The target was a DUF4224 domain-containing protein from Herbaspirillum: MFLNDEELFELTGKQRASSQQKALNQMGITFRVRADGKTLVLKETIHQLFSEKPPSTPKREFKMNLEKAK

The starting binder was a nanobody: QVQLQESGGGLVQAGGSLRLSCTASGRTDSLNPMGWFRQAPGKEREFVATVSRSGGSTDYADSVKGRFTISRDNAKNTVYLQMNSLKPEDTAVYYCAALEIDLSRGPTFSHYWGQGTQVTVSS

Backbone model:
């Protein structure tokens, strides 16, 4: 399912949703934003990071792409 | 630079138990999460279990839930996988893995893998 608040803090080093989203964008980690602004990251996305190439540039789009649905 | 070394693999009869250990050396204070993957002959590597740096958050593949327990001892830089009720289908090379977030140069990540330890479950 989704990461809880503790897991999101451990992943991003941030507690505020906007700061979490900025960090996730720069890491190239797929996320969604819930209607109330909460950051959502699937646990399966974290498992996939072990096999993914890290991003070569820190710049990322501010909003999440739909590539996580593949 | 991080190095991961697995131990504890071996041959065991079905229904038996093994405990794997993975010791991290080098810059270990940023490793989060750590975990185990496995690869059977002719198959792709698959996720087994992960554990957060605090040890409070764990995740398991459905195929091992209730039989395997992951834990972490940060004082020893070691992650354990307790494998109970082993089945022949659990036969694989088990790899320790870790993610590292490098916040000092911006939010990036690295991944590290151990060399693997063989687990063989005979019927």
């Amino acid at each position: 399912m989704f990461l809880n608040d503790e897991e999101l803090f451990e992943l991003t080093g941030k507690q505020r949703a906007s700061s979490q989203q900025k960090a996730l964008n720069q890491m190239g980690i797929t996320f969604r934003v819930r209607a109330d602004g909460k950051t959502l990251v699937l646990k399966e996305t974290i498992h996939q990071l072990f096999s993914e190439k890290p991003p070569s540039t820190p710049k990322r789009e501010f909003k999440m792409n739909l590539e996580k649905a593949k | 630079q991080v190095q991961l070394q697995e131990s504890g693999g071996g041959l065991v009869q079905a229904g038996g138990s093994l405990r794997l250990s993975c010791t991290a050396s080098g810059r270990t204070d940023s490793l989060n999460p750590m975990g185990w993957f496995r690869q059977a002959p002719g198959k792709e590597r698959e996720f087994v279990a992960t554990v957060s740096r605090s040890g409070g958050s764990t995740d398991y593949a459905d195929s091992v839930k209730g039989r395997f327990t992951i834990s972490r001892d940060n004082a020893k830089n070691t992650v354990y996988l307790q494998m109970n009720s082993l089945k022949p289908e659990d036969t694989a090379v088990y790899y320790c893995a870790a993610l590292e977030i490098d916040l000092s140069r911006g939010p990036t990540f690295s991944h590290y893998w151990g060399q693997g330890t063989q687990v063989t479950v005979s019927s």

The site had an acidic edge at target Glu6, Glu7 and Glu10, beside a hydrophobic surface formed by Leu11, Met27, Ile46, Leu49 and Phe50. The nanobody's CDR2 faced the glutamates and CDR3 lay across the hydrophobic surface, while framework Phe37 and Trp113 helped surround target Phe50. Numbering runs sequentially along each chain, with no antibody scheme, and all mutations were in the nanobody. Every structure and outcome here was computed, not measured.

## Mutant 1

Pro33 to Ser was paired with Leu103 to Phe. The proline had rested against target Ile46 and Phe50, while the leucine only grazed Thr12. The mutant scored above the start and became the running best. Ser33 kept little contact, but Phe103 spread across target Leu11, Thr12 and Gly13. The broader ring probably supplied the gain, though neither mutation was tested alone.

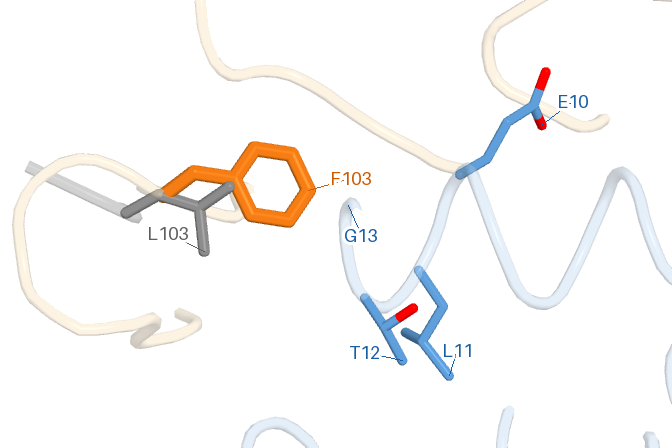
Leu103 to Phe beside target Leu11, Thr12 and Gly13, with the old side chain gray, the new one orange and the target blue. Each close-up shows one of several predicted models, with close polar atoms joined by dashes; the discussion ignores those that don't recur across predictions.

## Mutant 2

Gly106 to Asp and Phe109 to Asp both fell in CDR3, where the glycine had brushed target Gln26 and the ring had covered Met27, Leu49 and Pro54. Predicted binding was far worse, and the pair was dropped. The nanobody could not be placed reliably, so no new contacts could be read. A carboxylate would plausibly be costly to bury on that hydrophobic patch.

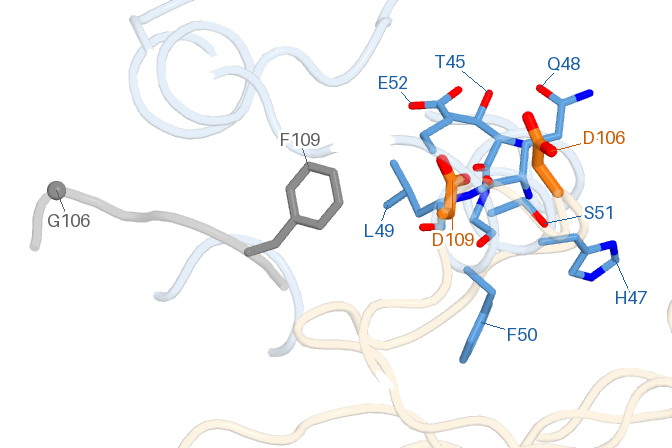
Phe109 to Asp and Gly106 to Asp, overlaid on the earlier pose, with target Thr45 through Glu52.

## Mutant 3

Ile101 to Val, Phe109 to Tyr and His111 to Ser came together. Ile101 had touched target Leu11, Phe109 had covered the Met27 patch, and His111 had hydrogen-bonded to the target backbone at Phe50 and Glu52. This mutant ranked higher and was carried forward. Tyr109 added target Ile29 to the ring's contacts, Ser111 kept the bond to Phe50, and Val101 made only light contact. Wider packing by the tyrosine was one possible reason.

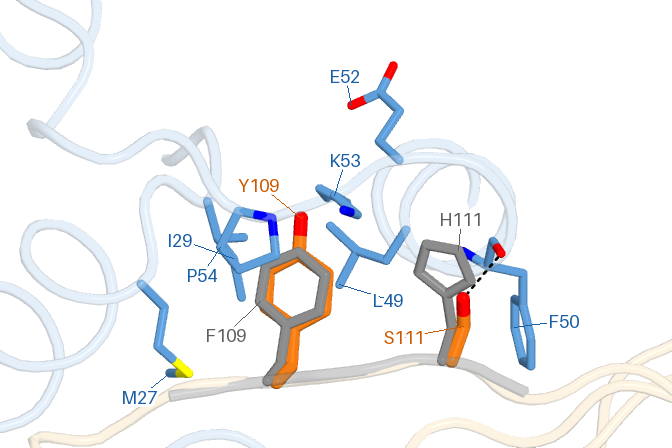
Phe109 to Tyr and His111 to Ser with target Met27, Ile29, Leu49 and Phe50.

## Mutant 4

The mutations were Ser54 to His, Ala98 to Phe, Pro107 to Glu and Thr108 to Lys. Ser54 had hydrogen-bonded to target Glu6 and Glu10, Pro107 had lain against target Ala23, Gln26 and Met27, and the other two made scant contact. The combination scored far below the running best. His54 lost target Glu6, Glu107 lost Gln26, and Phe98 gained no packing. Removing the proline may also have loosened CDR3.

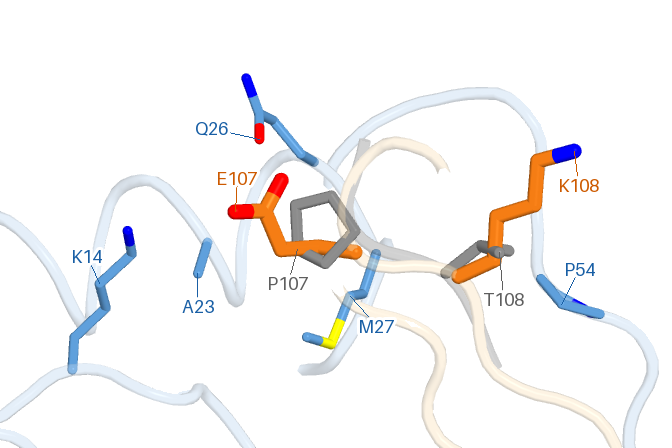
Pro107 to Glu and Thr108 to Lys near target Ala23, Gln26 and Met27.

## Mutant 5

Ser33 to His and Arg53 to Gln accompanied Leu99 to Tyr and Tyr109 to His. Ser33 had skimmed target Ile46 and Phe50, and Arg53 had held Glu10. Leu99 had pressed on target Leu49 and Phe50, and Tyr109 on the Met27 patch. The result was expected to be a far weaker binder and had no dependable docking position. Crowding around target Phe50 was a possible cause, without contacts to confirm it.

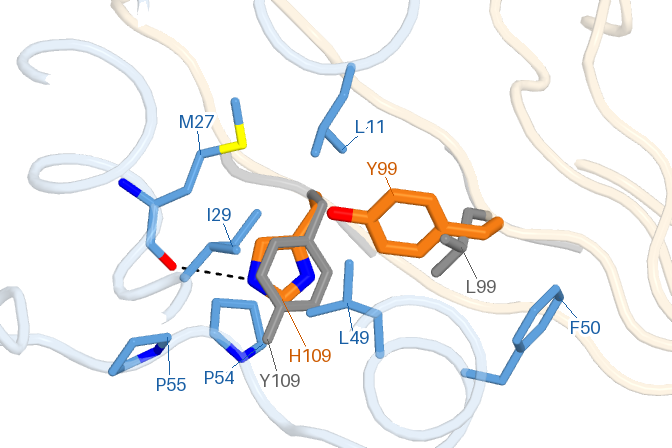
Tyr109 to His and Leu99 to Tyr with target Met27, Ile29, Leu49 and Phe50.

## Mutant 6

In CDR2, Ser52 to Tyr replaced a residue lightly touching target Glu7 and Glu10, and Ser54 to Arg replaced a hydrogen-bond partner of Glu6 and Glu10. The pair ranked lower than the running best. Tyr52 reached target Leu3, Glu7 and Ile46, but the bond to Glu6 disappeared and nanobody Thr50 lost its packing against target Phe50. Fitting the ring may have disturbed its neighbors.

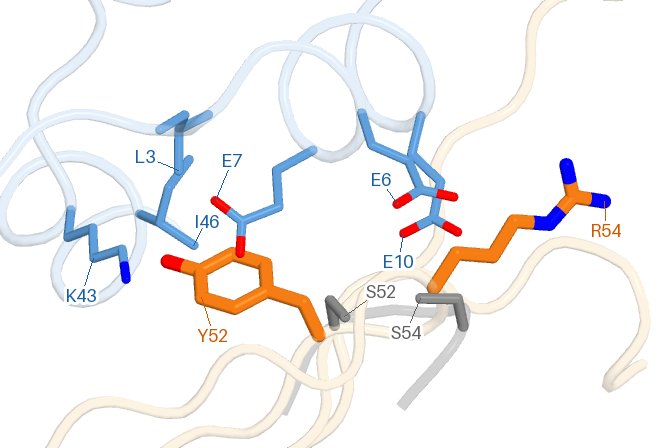
Ser52 to Tyr and Ser54 to Arg with target Leu3, Glu7, Glu10 and Ile46.

## Mutant 7

Ser54 to Arg, facing the same glutamates, was now paired with Thr108 to Ser, at the fringe of target Met27. The score was essentially unchanged, and neither was kept. Arg54 retained a backbone hydrogen bond to target Glu10, suggesting that the serine's side-chain bonds were dispensable. The comparison also pointed to Tyr52 as the likely liability in mutant 6.

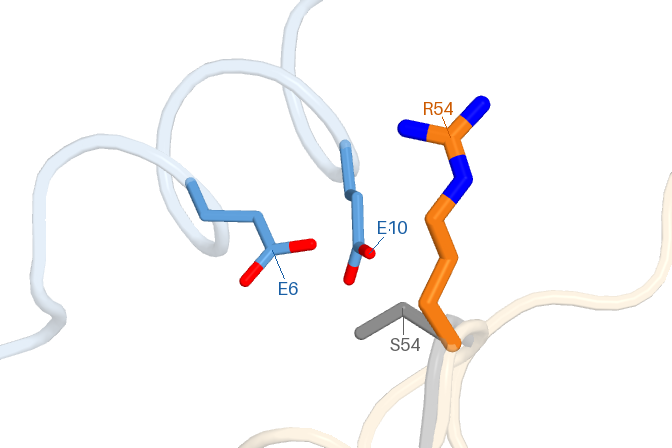
Ser54 to Arg beside target Glu6 and Glu10.

## Mutant 8

Ser33 to Asp altered a light contact with target Ile46 and Phe50, while Phe103 to Gly changed the residue lying over Leu11 through Gly13. By the score, this mutant was far inferior. Gly103 made no lasting contact, and Asp33 sat near the like charge of target Glu10, which also lost its contacts with nanobody Arg53. Lost packing and repulsion could both have contributed.

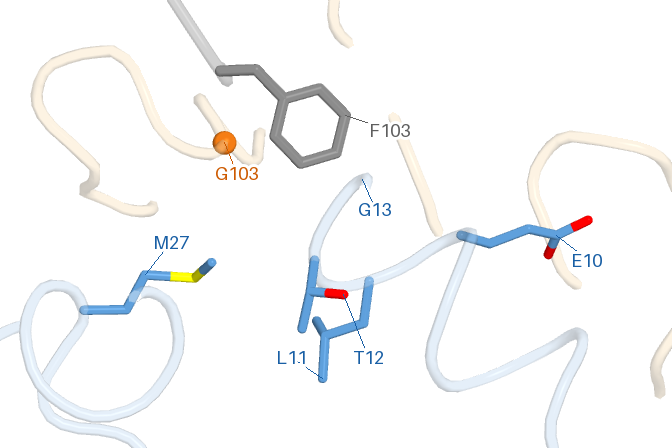
Phe103 to Gly with target Leu11, Thr12 and Gly13.

## Mutant 9

Ser54 to Arg returned alongside Val101 to Ile. The serine had bonded to target Glu6 and Glu10, and the valine had just reached Leu11 and Met27. The mutant ranked about level with the running best, which stayed in place. Ile101 packed against target Leu11, while Arg54 hardly engaged the glutamates. Either both changes mattered little or they offset each other.

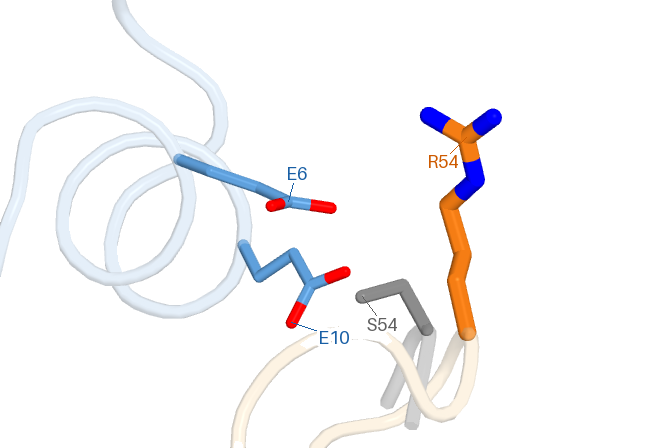
Ser54 to Arg with target Glu6 and Glu10.

## Mutant 10

Arg53 to Leu and Ser111 to Val changed residues that had hydrogen-bonded to target Glu10 and the backbone of Phe50, respectively. This mutant was predicted to bind far worse. Leu53 lost steady contact with the target, and Val111 still touched Phe50 but had no hydroxyl to bond with it. Giving up polar anchors on both sides of the site probably explained the drop.

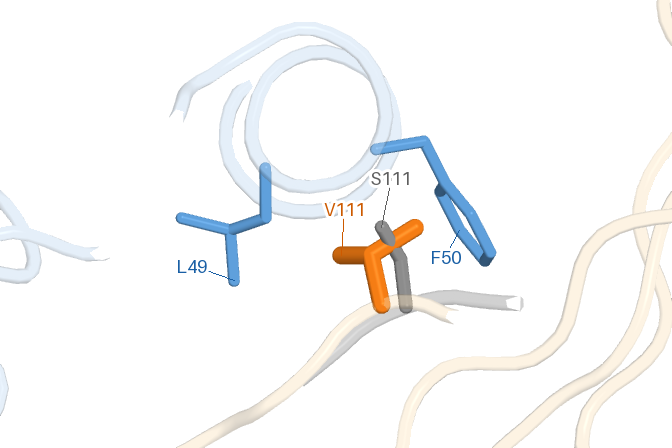
Ser111 to Val beside target Leu49 and Phe50.

## Mutant 11

Ser52 to Thr, at the acidic edge, joined Leu99 to Glu, Phe103 to Leu and Pro107 to Ala. Those CDR3 residues had packed around target Phe50, Leu11 and Met27, respectively. The mutant ranked far lower, and its placement on the target was uncertain. A charge facing target Leu49 and Phe50 seemed the likeliest problem, although two other packing side chains had also shrunk.

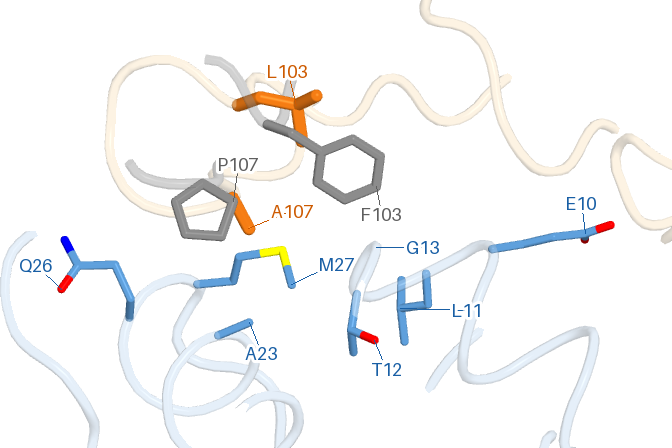
Phe103 to Leu and Pro107 to Ala, overlaid on the earlier pose, with target Leu11, Thr12, Gln26 and Met27.

## Mutant 12

This mutant combined Ser33 to Thr, Arg53 to Gly, Ser57 to Asp and Tyr109 to Lys. In that order, the old residues had met the target at Ile46 and Phe50, at Glu10, at Asn4 and Glu7, and across the Met27 patch. It scored far below the running best. Thr33 packed more closely and Lys109 formed a salt bridge with target Glu52, but contact with target Pro54 vanished and Asp57 lay near Glu6 and Glu7. Repulsion and loss of the ring may have outweighed the additions.

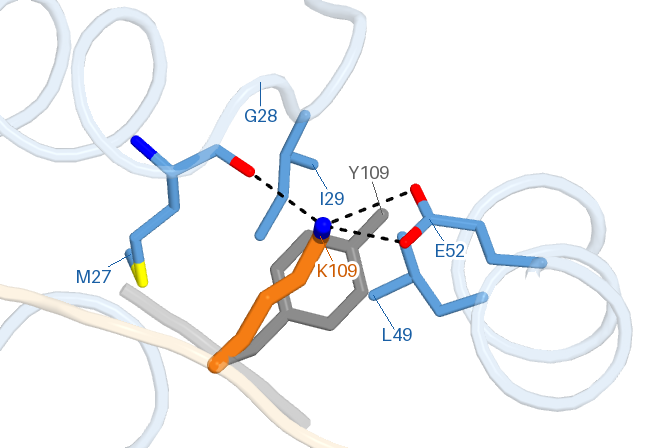
Tyr109 to Lys, with the earlier binder overlaid on the new pose, near target Met27, Ile29, Leu49 and Glu52.

## Mutant 13

Ser57 to Asp came with Tyr109 to Leu. The serine had contacted target Asn4 and Glu7, and the tyrosine Met27, Ile29, Leu49 and Pro54. A weaker binder was predicted. Asp57 kept the hydrogen bond to target Asn4 but again faced two glutamates, while Leu109 fell short of target Pro54. Either the charge or the shorter reach could have been responsible.

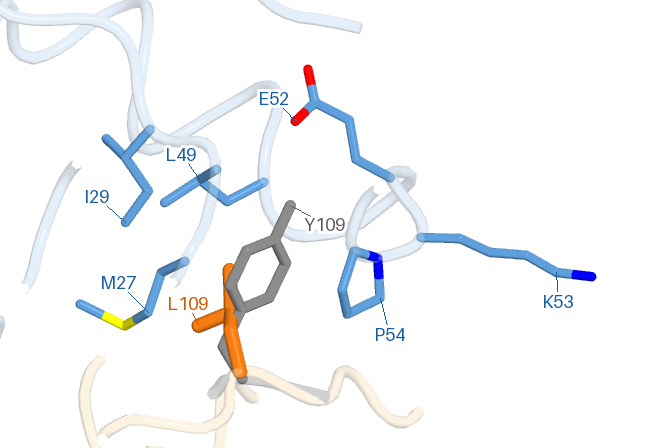
Tyr109 to Leu with target Met27, Ile29, Leu49 and Pro54.

## Mutant 14

Ser30 to Gly, Ser33 to Ile, Ser52 to Tyr and Thr108 to Ser replaced residues that had touched the target lightly or not at all. The mutant was superior by the score and became the running best. Ile33 packed against target Ile46 and Phe50, Tyr52 lay along Glu7 and Glu10, and the other two gained no contacts. Isoleucine plausibly suited that hydrophobic surface. The tyrosine sat differently than in mutant 6, so its effect may have depended on its neighbors.

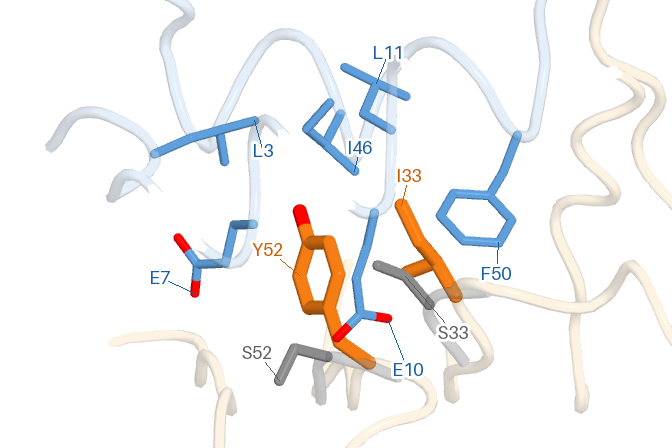
Ser52 to Tyr and Ser33 to Ile with target Glu7, Glu10, Ile46 and Phe50.

## Mutant 15

Thr50 to Leu was combined with Ser54 to Arg. The threonine had rested on target Phe50, and the serine had bonded to Glu10. Predicted binding improved, and both mutations were carried forward. Arg54 lay against target Glu10, which gained a hydrogen bond from the backbone of nanobody Gly55. Arginine had shown no benefit earlier, so Leu50 or the remodeled loop may have mattered, but the leucine's faint contacts did not explain the gain.

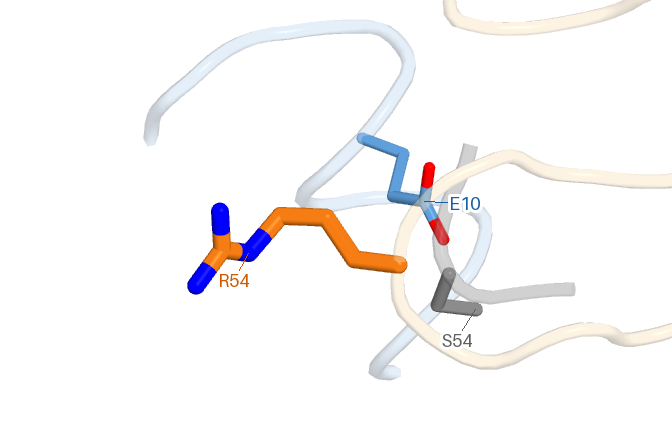
Ser54 to Arg beside target Glu10.

## Mutant 16

Arg53 to Asn, Asp59 to Trp, Pro107 to Ser and Tyr109 to Phe were made together. The first two had hydrogen-bonded to target Glu10 and His47, and the others had flanked Met27. The mutant ranked far below the running best. Trp59 traded the hydrogen bond for packing on target Lys43 and His47, and Phe109 missed target Pro54. Asn53 kept its backbone bond, and Ser107 bonded to target Gln26 instead of packing against it. Since phenylalanine had served at 109 before, losing the aspartate or proline seemed more suspect.

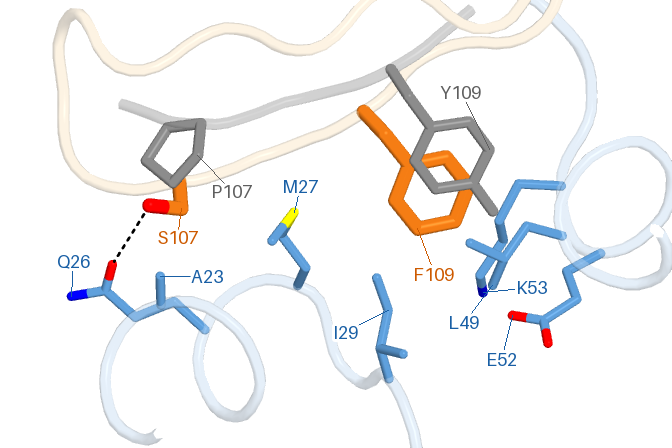
Tyr109 to Phe and Pro107 to Ser with target Ala23, Gln26, Met27 and Ile29.

## Mutant 17

Arg54 to Ser and Phe103 to Glu changed residues lying on target Glu10 and on Leu11 through Gly13, respectively. The pair scored below the running best and was not kept. Ser54 hydrogen-bonded to target Glu10, though nanobody Gly55 no longer did. Glu103 bonded to the backbone of target Gly13, which probably did not make up for the ring's packing.

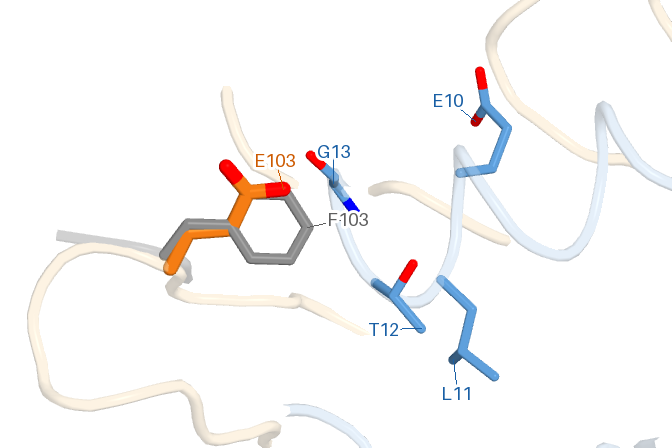
Phe103 to Glu with target Leu11, Thr12 and Gly13.

## The overall best and what the predictions favored

Mutant 15 was the overall best, ranking far above the start with a confidently modeled interface: QVQLQESGGGLVQAGGSLRLSCTASGRTDGLNIMGWFRQAPGKEREFVALVYRRGGSTDYADSVKGRFTISRDNAKNTVYLQMNSLKPEDTAVYYCAALEVDFSRGPSYSSYWGQGTQVTVSS

It differed from the starting nanobody by Gly30, Ile33, Leu50, Tyr52, Arg54, Val101, Phe103, Ser108, Tyr109 and Ser111.

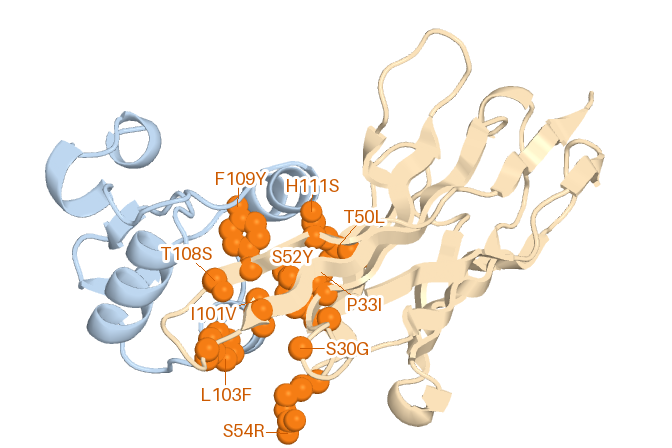
The whole final complex, with the target pale blue, the binder pale orange and side chains that differ from the start as orange spheres.

The predictions favored a hydrophobic enclosure for target Phe50, built from nanobody Ile33, Phe37, Ala97, Leu99 and Trp113, with a hydrogen-bond donor such as Ser111 reaching the target backbone. In CDR3 they favored phenylalanine at 103 over target Leu11 through Gly13, proline at 107 against the helix bearing target Gln26, and tyrosine at 109 across target Met27, Ile29, Leu49 and Pro54.

At the polar margins, the preferred design held target Glu10 through the backbone of nanobody residues 53 to 55, with Tyr52 alongside. It offered neutral Ser57 to target Glu7 and Asp59 to target His47. Nanobody position 54 accepted serine or arginine, and 101 and 108 tolerated conservative swaps.

Designs ranked lower when they put carboxylates near the target's glutamates (nanobody 33 and 57), placed charges at packing positions (99, 103, 107 and 109), or gave up the rings at 103 and 109. The same held for those that replaced Arg53 or lost the hydrogen bonds from 59 or 111. Because mutations always came in groups, these preferences were inferences, best supported where different mutants agreed.